# Mutating a nanobody against NIF3

The target is the bacterial NGG1p interacting factor NIF3: MFQISFYVPETKLELIKNAMFEAGAGRFNDYENCTWQTIGMGQFKPIKNANPAIGCLDKLETVKEYKVEMICASNHLSSVISAMKSAHPYEQVAYAVIKMENQ

The starting nanobody, numbered sequentially along its chain: QVQLQESGGGLVQPGGSLRLSCAASGRTFGIVEMSWFRQAPGKEREFVAVARRSNGKTFYADSVQGRFTVSRDDAKNTVYLQMNSLKPEDTAVYYCAILIQVPGFIGIEYWGQGTQVTVSA

Predicted structure:
Amino acid sequence: MFQISFYVPETKLELIKNAMFEAGAGRFNDYENCTWQTIGMGQFKPIKNANPAIGCLDKLETVKEYKVEMICASNHLSSVISAMKSAHPYEQVAYAVIKMENQ
Amino acid sequence: QVQLQESGGGLVQPGGSLRLSCAASGRTFGIVEMSWFRQAPGKEREFVAVARRSNGKTFYADSVQGRFTVSRDDAKNTVYLQMNSLKPEDTAVYYCAILIQVPGFIGIEYWGQGTQVTVSA
């Protein structure tokens, strides 16, 4: 059993979750669509010669974004990660996969 | 900073067509997605279509599937929405939106001012 975590803007939240559920994530015994999510604040500050599309040099910017966590059986892991990346708008997706302790 | 300019809205009869454009100008690097949303009077803003840069994929709301086509010209940072077989239910303010990825895990959405589309006999 693995735990997958990733970050997503609010407008993409349900789309990505549903793609992962269809690939087999969030299933445990007689329960499906199992996930945990929390809204949070990402932050960044453009510095030096940055040319930010949004924000100003030397000014801290904050952005609302969700962190999502799901469980996934080993036999679904590869297809679930592929589904998440395919549905995710980012060119490089920041995600983590953690092996859960055996029960 | 990035700026968005929508154009192409207007009044059209049912069954007609319109083509919307949205040009991103200024500081445009990091744009990973360009999208269309709409808001009818008294309703919440709803997704219409998206063109994703990273894999070239497009996605549509069920209500417009088969009638609307989204496309983009990456050299001009412009997204288009071809709207065919227009219905009175398509009457709304249409908003262009872009998603910008800051390195790492942060995405920023930026919205245009909107362009009115009215479909009436």

All structures and binding outcomes here are computed, and none has been checked by experiment.

## Aspartate in place of Gly107

The first candidate puts aspartate in place of Gly107, in the nanobody's CDR3. The starting design has no reliable pose on the target, so the glycine's contacts are unknown. The candidate scores below the start. Its pose is also uncertain, leaving no contacts to explain the drop.

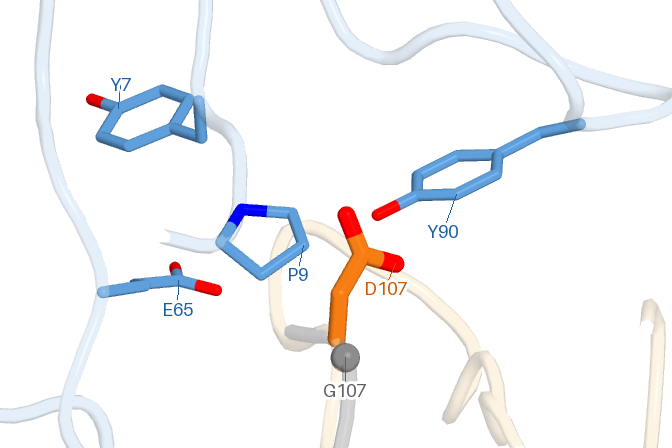
Aspartate in place of Gly107 near target Tyr7, Glu65 and Tyr90, with the old side chain gray, the new one orange and target residues blue. Dashes in these pictures mark polar contacts in a single prediction; the discussion ignores those that don't recur across predictions.

## Tyrosine in place of Arg53, valine in place of Leu99

Tyrosine replaces Arg53 in CDR2 and valine replaces Leu99 in CDR3, neither with known contacts. Predicted affinity decreases. The model still cannot place the nanobody, and the two mutations cannot be judged separately.

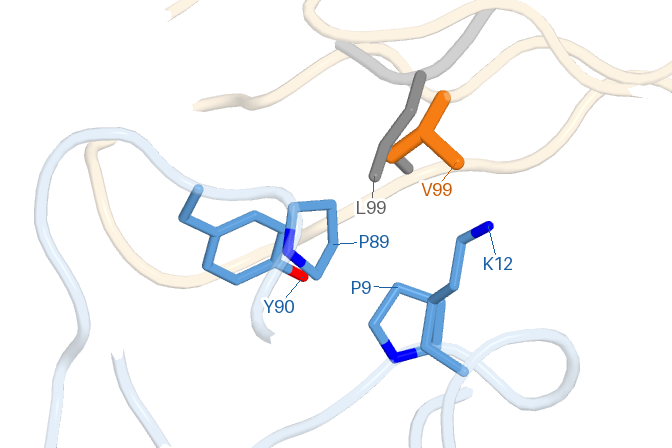
Valine in place of Leu99, with target Pro9, Lys12, Pro89 and Tyr90.

## Tryptophan in place of Arg27

In CDR1, tryptophan takes the place of Arg27, whose partners are likewise unknown. This candidate is predicted to bind worse. Exchanging a positive charge for a large aromatic ring brings no dependable pose, and the start remains the best design so far.

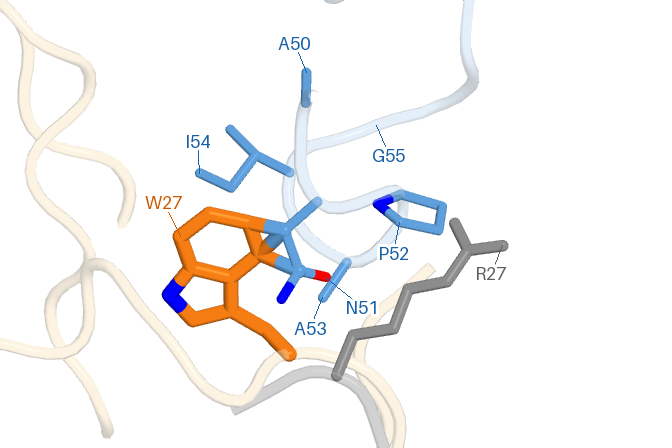
Tryptophan in place of Arg27, with target residues Ala50 to Gly55.

## Threonine in place of Pro103

Threonine replaces Pro103, another CDR3 residue without established contacts. The modelled interaction gets stronger, and Thr103 is carried forward. The nanobody now has a credible pose, although the threonine only grazes the target's Tyr90. So light a contact hardly explains the gain; removing proline's backbone constraint may let the loop take a more suitable shape.

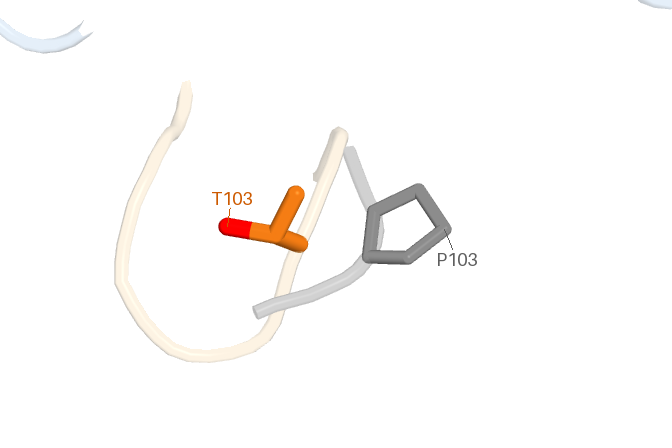
Threonine in place of Pro103, with no target residue near enough to be drawn.

## Phenylalanine in place of Leu99

This candidate has phenylalanine in place of Leu99, which rests against the target's Pro9, Pro89 and Tyr90. It scores below the best design so far, and its pose becomes uncertain. Both side chains are hydrophobic, so shape is the likely issue: a rigid aromatic ring may not fit where leucine does.

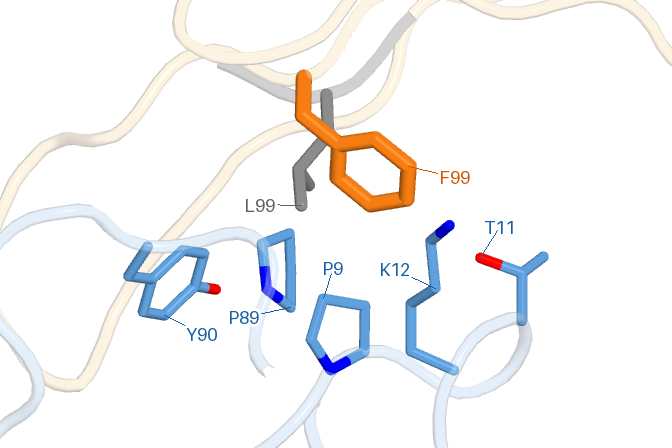
Phenylalanine in place of Leu99, with target Pro9, Pro89 and Tyr90.

## Threonine in place of Glu33, lysine in place of Arg52

Threonine replaces Glu33 in CDR1, which forms a salt bridge with the target's Lys12 and touches Pro89. Lysine replaces Arg52 in CDR2, which also touches Pro89 and hydrogen-bonds to the target backbone at Lys85, Ser86 and His88.

The pair is predicted to be severely damaging, and no reliable pose remains. Threonine cannot form a salt bridge, and lysine lacks arginine's broad hydrogen-bonding head; either loss could be responsible.

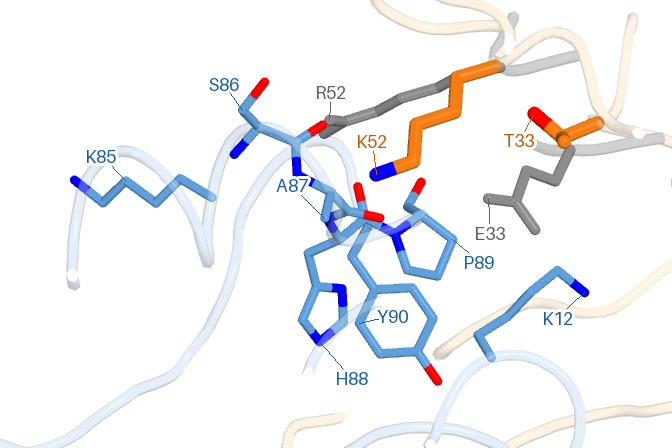
Lysine in place of Arg52 and threonine in place of Glu33, overlaid on the earlier pose, with target Lys12 and Lys85 to Tyr90.

## Leucine in place of Phe59, glycine in place of Thr103

Leucine replaces Phe59 in CDR2, which lies against the target's Leu15 and Ala87, while glycine replaces Thr103, which grazes Tyr90. The modelled interaction gets weaker and the placement turns doubtful. Leucine may cover the hydrophobic patch less well, or glycine may leave CDR3 too flexible.

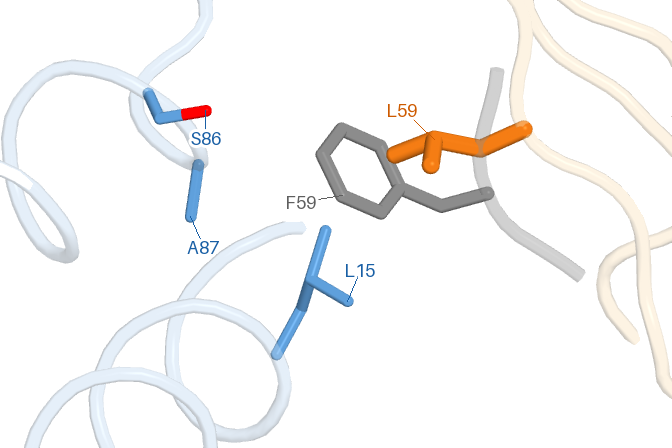
Leucine in place of Phe59, with target Leu15, Ser86 and Ala87.

## Threonine in place of Ser35, leucine in place of Ile106

Threonine replaces Ser35 in CDR1, which just reaches the target's Lys12. Leucine replaces Ile106 in CDR3, which sits on the target's strand residues Gly42, Gln43, Phe44 and Val63.

Predicted affinity decreases sharply, and the pose is no longer trustworthy. Both mutations look conservative, but each alters branching next to the backbone, which could upset a close fit at either site.

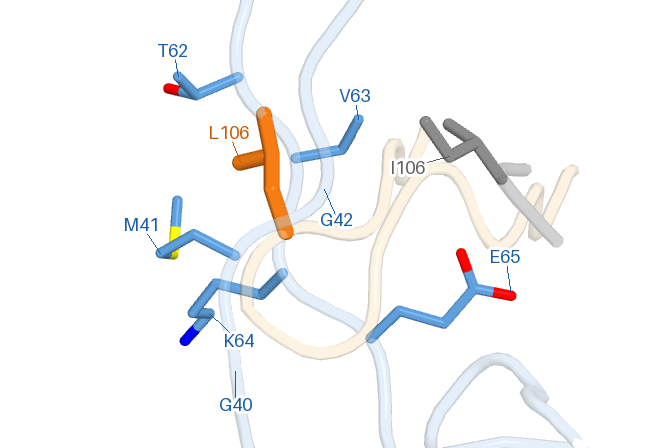
Leucine in place of Ile106, overlaid on the earlier pose, with target Gly42, Val63 and Glu65.

## Arginine in place of Gly104

Arginine replaces Gly104 in CDR3, whose backbone hydrogen-bonds to the backbone of the target's Ala94. The mutation is predicted to be tolerated, scoring about level with the best design so far, and is not kept.

The backbone bond survives, and arginine adds packing against the target's Gln92 and Ala94. Elsewhere, the nanobody's Ser54 gains a hydrogen bond, but Gly107 loses its bond to the target's Glu65, and the nanobody's Val32 and Glu33 leave the target's Pro89. Gains and losses may cancel.

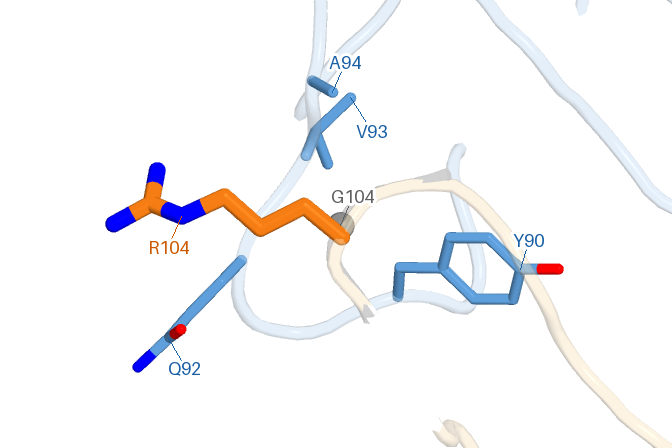
Arginine in place of Gly104, with target Tyr90, Gln92, Val93 and Ala94.

## Arginine in place of Gly107

Here arginine replaces Gly107, whose backbone hydrogen-bonds to the target's Glu65 and Tyr90. The candidate is predicted to bind much worse and has no dependable pose. A positive charge near Glu65 might seem attractive, but a backbone held this close to the target probably leaves little room for a side chain.

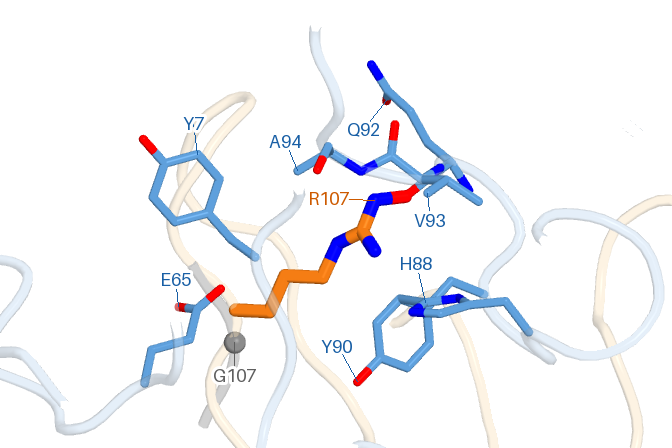
Arginine in place of Gly107, with target Tyr7, Glu65, His88 and Tyr90.

## Arginine in place of Glu33, leucine in place of Ser54

Arginine replaces Glu33, the salt-bridge partner of the target's Lys12, and leucine replaces Ser54 in CDR2, which touches the target's Glu91. The candidate scores far below the best design so far, with no convincing placement. Charge reversal beside Lys12 plausibly turns attraction into repulsion, though a hydrophobic leucine beside Glu91 could also contribute.

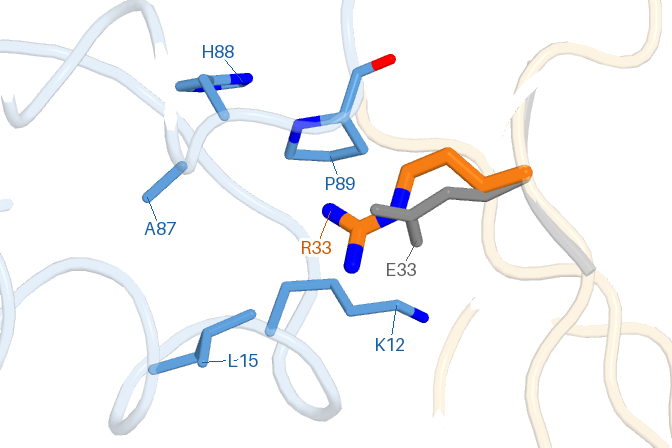
Arginine in place of Glu33, overlaid on the earlier pose, with target Lys12, Leu15 and Pro89.

## Lysine in place of Ser54, glutamate in place of Ile100

Lysine replaces Ser54, next to the target's Glu91, and glutamate replaces Ile100 in CDR3, which leans on the target's Ala53. Predicted affinity increases, and both mutations join the best design so far.

Lys54 keeps the Glu91 contact and hydrogen-bonds to the target backbone at Lys85, His88 and Tyr90. Carbonyl oxygens at the end of a helix, as here, are natural partners for a positive amino group. Glu100 only brushes the target's Ala53, which the nanobody's Val2 now contacts, and some other contacts lapse. Lysine offers the clearer explanation, but neither mutation is tested alone.

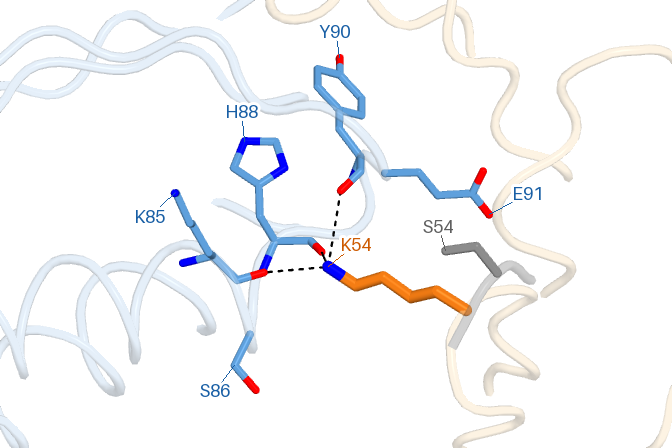
Lysine in place of Ser54, with target Lys85, His88, Tyr90 and Glu91.

## Aspartate in place of Gly107, phenylalanine in place of Tyr110

Aspartate replaces Gly107, with its backbone bonds to the target's Glu65 and Tyr90. Phenylalanine replaces Tyr110 in CDR3, which lies on the target's Ala53 and Ile54.

The modelled interaction gets much weaker, and the pose becomes unreliable. Aspartate would bring both bulk and a like charge toward Glu65, and it also lowers the starting design's score on its own. The cost of losing tyrosine's hydroxyl remains unknown.

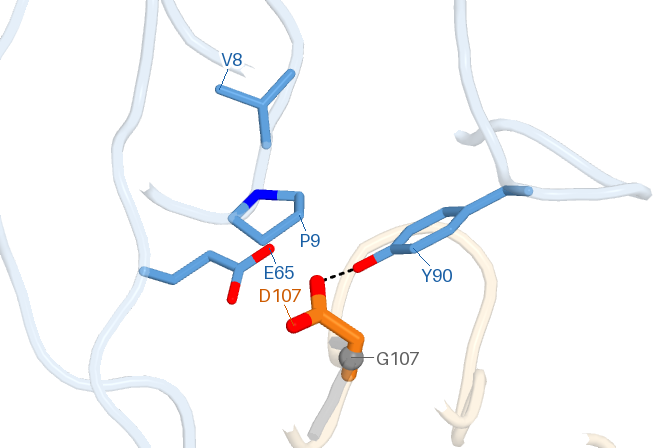
Aspartate in place of Gly107, with target Val8, Pro9, Glu65 and Tyr90.

## Tyrosine in place of Gly107

Tyrosine now replaces Gly107, at the same backbone contact with the target's Glu65 and Tyr90. The mutation is predicted to be highly damaging and leaves no credible pose. Acidic, basic and aromatic replacements have all scored below glycine, suggesting a need for its small size or backbone freedom.

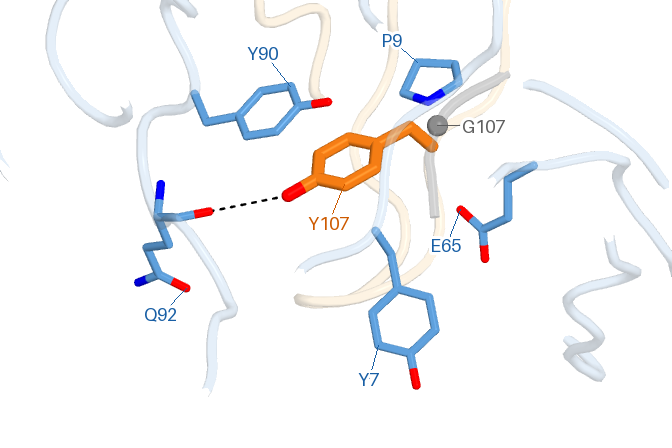
Tyrosine in place of Gly107, with target Tyr7, Pro9, Glu65 and Tyr90.

## Arginine in place of Ser35, phenylalanine in place of Arg52

Arginine replaces Ser35, at the edge of the target's Lys12. Phenylalanine replaces Arg52, which now hydrogen-bonds to the target backbone at Ser86 and Ala87 and touches Pro89.

Predicted affinity decreases steeply, and the model cannot settle on a placement. Phenylalanine cannot donate those hydrogen bonds, while Arg35 would put a bulky positive group near Lys12. Either could account for the result.

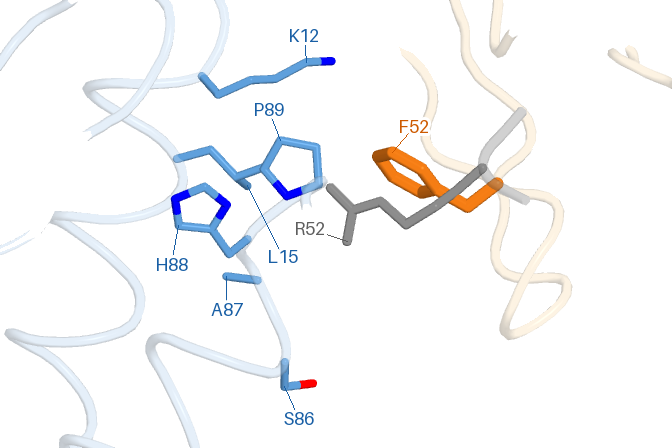
Phenylalanine in place of Arg52, overlaid on the earlier pose, with target Lys12, Ser86, Ala87 and Pro89.

## Phenylalanine in place of Leu99, methionine in place of Glu109

Phenylalanine replaces Leu99, which contacts the target's Pro9 and Pro89. Methionine replaces Glu109 in CDR3, which touches and hydrogen-bonds to the target's Thr11.

The candidate is predicted to bind far worse, and its pose is uncertain. Phenylalanine has already scored lower alone, and methionine, a poor hydrogen-bond partner, may add to the penalty.

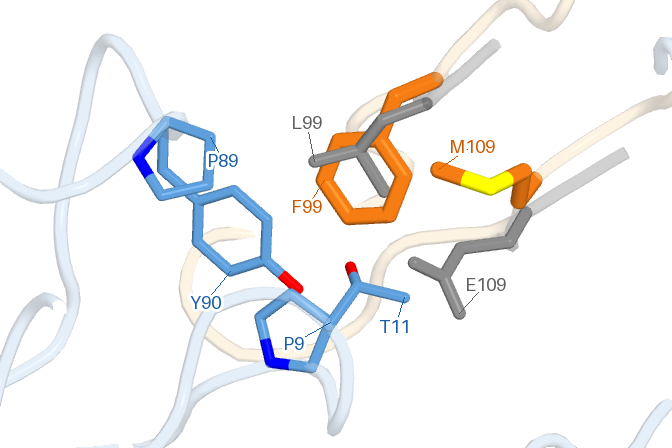
Phenylalanine in place of Leu99 and methionine in place of Glu109, with target Pro9, Thr11, Pro89 and Tyr90.

## Aspartate in place of Glu33, proline in place of Gly104

Aspartate replaces Glu33, which pairs with the target's Lys12 and touches Pro89. Proline replaces Gly104, which shares a backbone hydrogen bond with the target's Ala94. Together they are predicted to be strongly advantageous, and both are carried forward.

The shorter Asp33 keeps the salt bridge and sits against Lys12. Pro104 keeps the backbone bond and adds packing on the target's Gln92 and Ala94. The nanobody's Val32 regains contact with the target's Pro89, and its Leu99 reaches Lys12, although its Arg52 loses the bond to Ser86 and lies near the like-charged Lys12.

Arginine at 104 touches the same residues with no predicted gain, so proline's stiffening of the loop or aspartate's closer fit may matter more. Their shares cannot be separated.

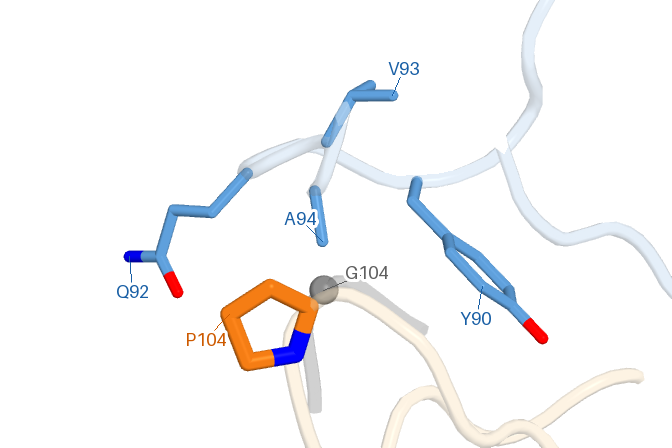
Proline in place of Gly104, with target Tyr90, Gln92, Val93 and Ala94.

## Tryptophan in place of Asp33, glutamine in place of Pro104

Tryptophan replaces Asp33, the partner of the target's Lys12, and glutamine replaces Pro104, which contacts the target's Gln92 and Ala94. This candidate scores far below the best design so far.

Trp33 lies against the target's Lys12 and Pro89 but cannot form a salt bridge; the nanobody's Glu109 pairs with Lys12 instead. Gln104 keeps proline's contacts and adds a hydrogen bond to Gln92. These gains apparently do not compensate for losing the acid at 33, the rigidity at 104, or both.

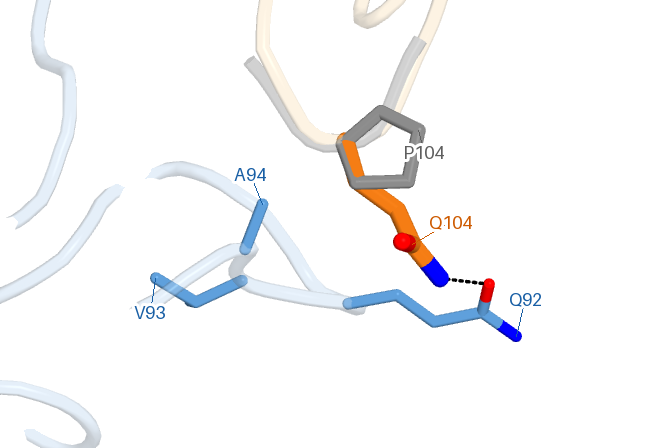
Glutamine in place of Pro104, with target Gln92, Val93 and Ala94.

## Arginine in place of Lys54, tyrosine in place of Lys57

Arginine replaces Lys54, which bonds to the target backbone at Lys85, His88 and Tyr90 and touches Glu91. Tyrosine replaces Lys57 in CDR2, which hydrogen-bonds to the target's Ser86. The modelled interaction gets weaker, so both lysines stay.

Arg54 keeps the backbone bonds and adds one to Ser86, but loses the packing on Glu91. Tyr57 makes no lasting contact, and the nanobody's Leu99 leaves the target's Lys12. The lost contacts may outweigh the new bonding.

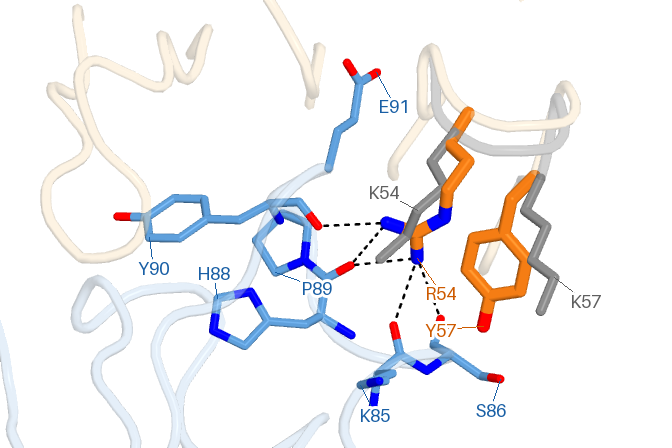
Arginine in place of Lys54 and tyrosine in place of Lys57, with target Lys85, Ser86, His88 and Glu91.

## The resulting design

The overall best carries Asp33, Lys54, Glu100, Thr103 and Pro104: QVQLQESGGGLVQPGGSLRLSCAASGRTFGIVDMSWFRQAPGKEREFVAVARRKNGKTFYADSVQGRFTVSRDDAKNTVYLQMNSLKPEDTAVYYCAILEQVTPFIGIEYWGQGTQVTVSA

It is predicted to bind far better than the start, with moderate confidence in the modelled interface.

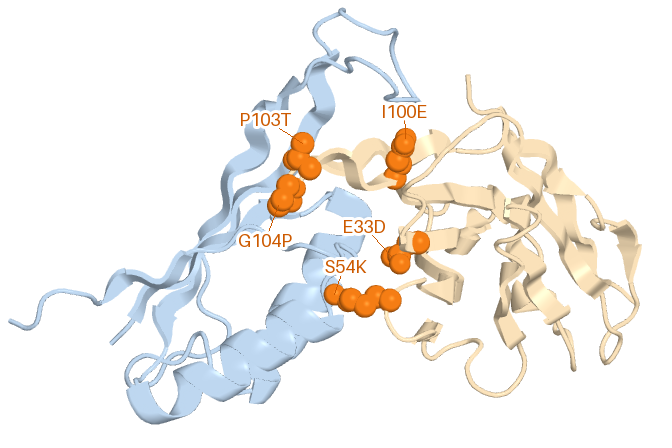
The final complex, with the target pale blue, the nanobody pale orange and side chains that differ from the start as orange spheres.

## What this target wants from a binder

Around the target's Lys12, the predictions favor an acid at nanobody position 33, with aspartate in the best design, and a small serine at 35. The target backbone from Lys85 to Tyr90 suits positively charged hydrogen-bond donors, supplied by the nanobody's Arg52 and Lys54. Nearby, the nanobody's Lys57 bonds to the target's Ser86, and its Arg53 forms a salt bridge with the target's Glu91.

CDR3 provides most of the modelled hydrophobic packing. Its Leu99 meets the target's Pro9 and Pro89, and its Phe105 meets Tyr7 and Ala94. Its Val102, Ile106 and Ile108 cover the target's Phe44, while its Tyr110 lies on Ala53 and Ile54. In the same loop, the predictions favor threonine over proline at 103, proline at 104 together with Asp33, glycine at 107, and a hydrogen-bonding glutamate at 109 facing the target's Thr11.

The clearest things to avoid are replacing Gly107 and putting phenylalanine at 99. Every candidate that removes the acid at 33 or the arginine at 52 is also predicted to bind much worse, although each carries a second mutation, which makes those preferences less certain.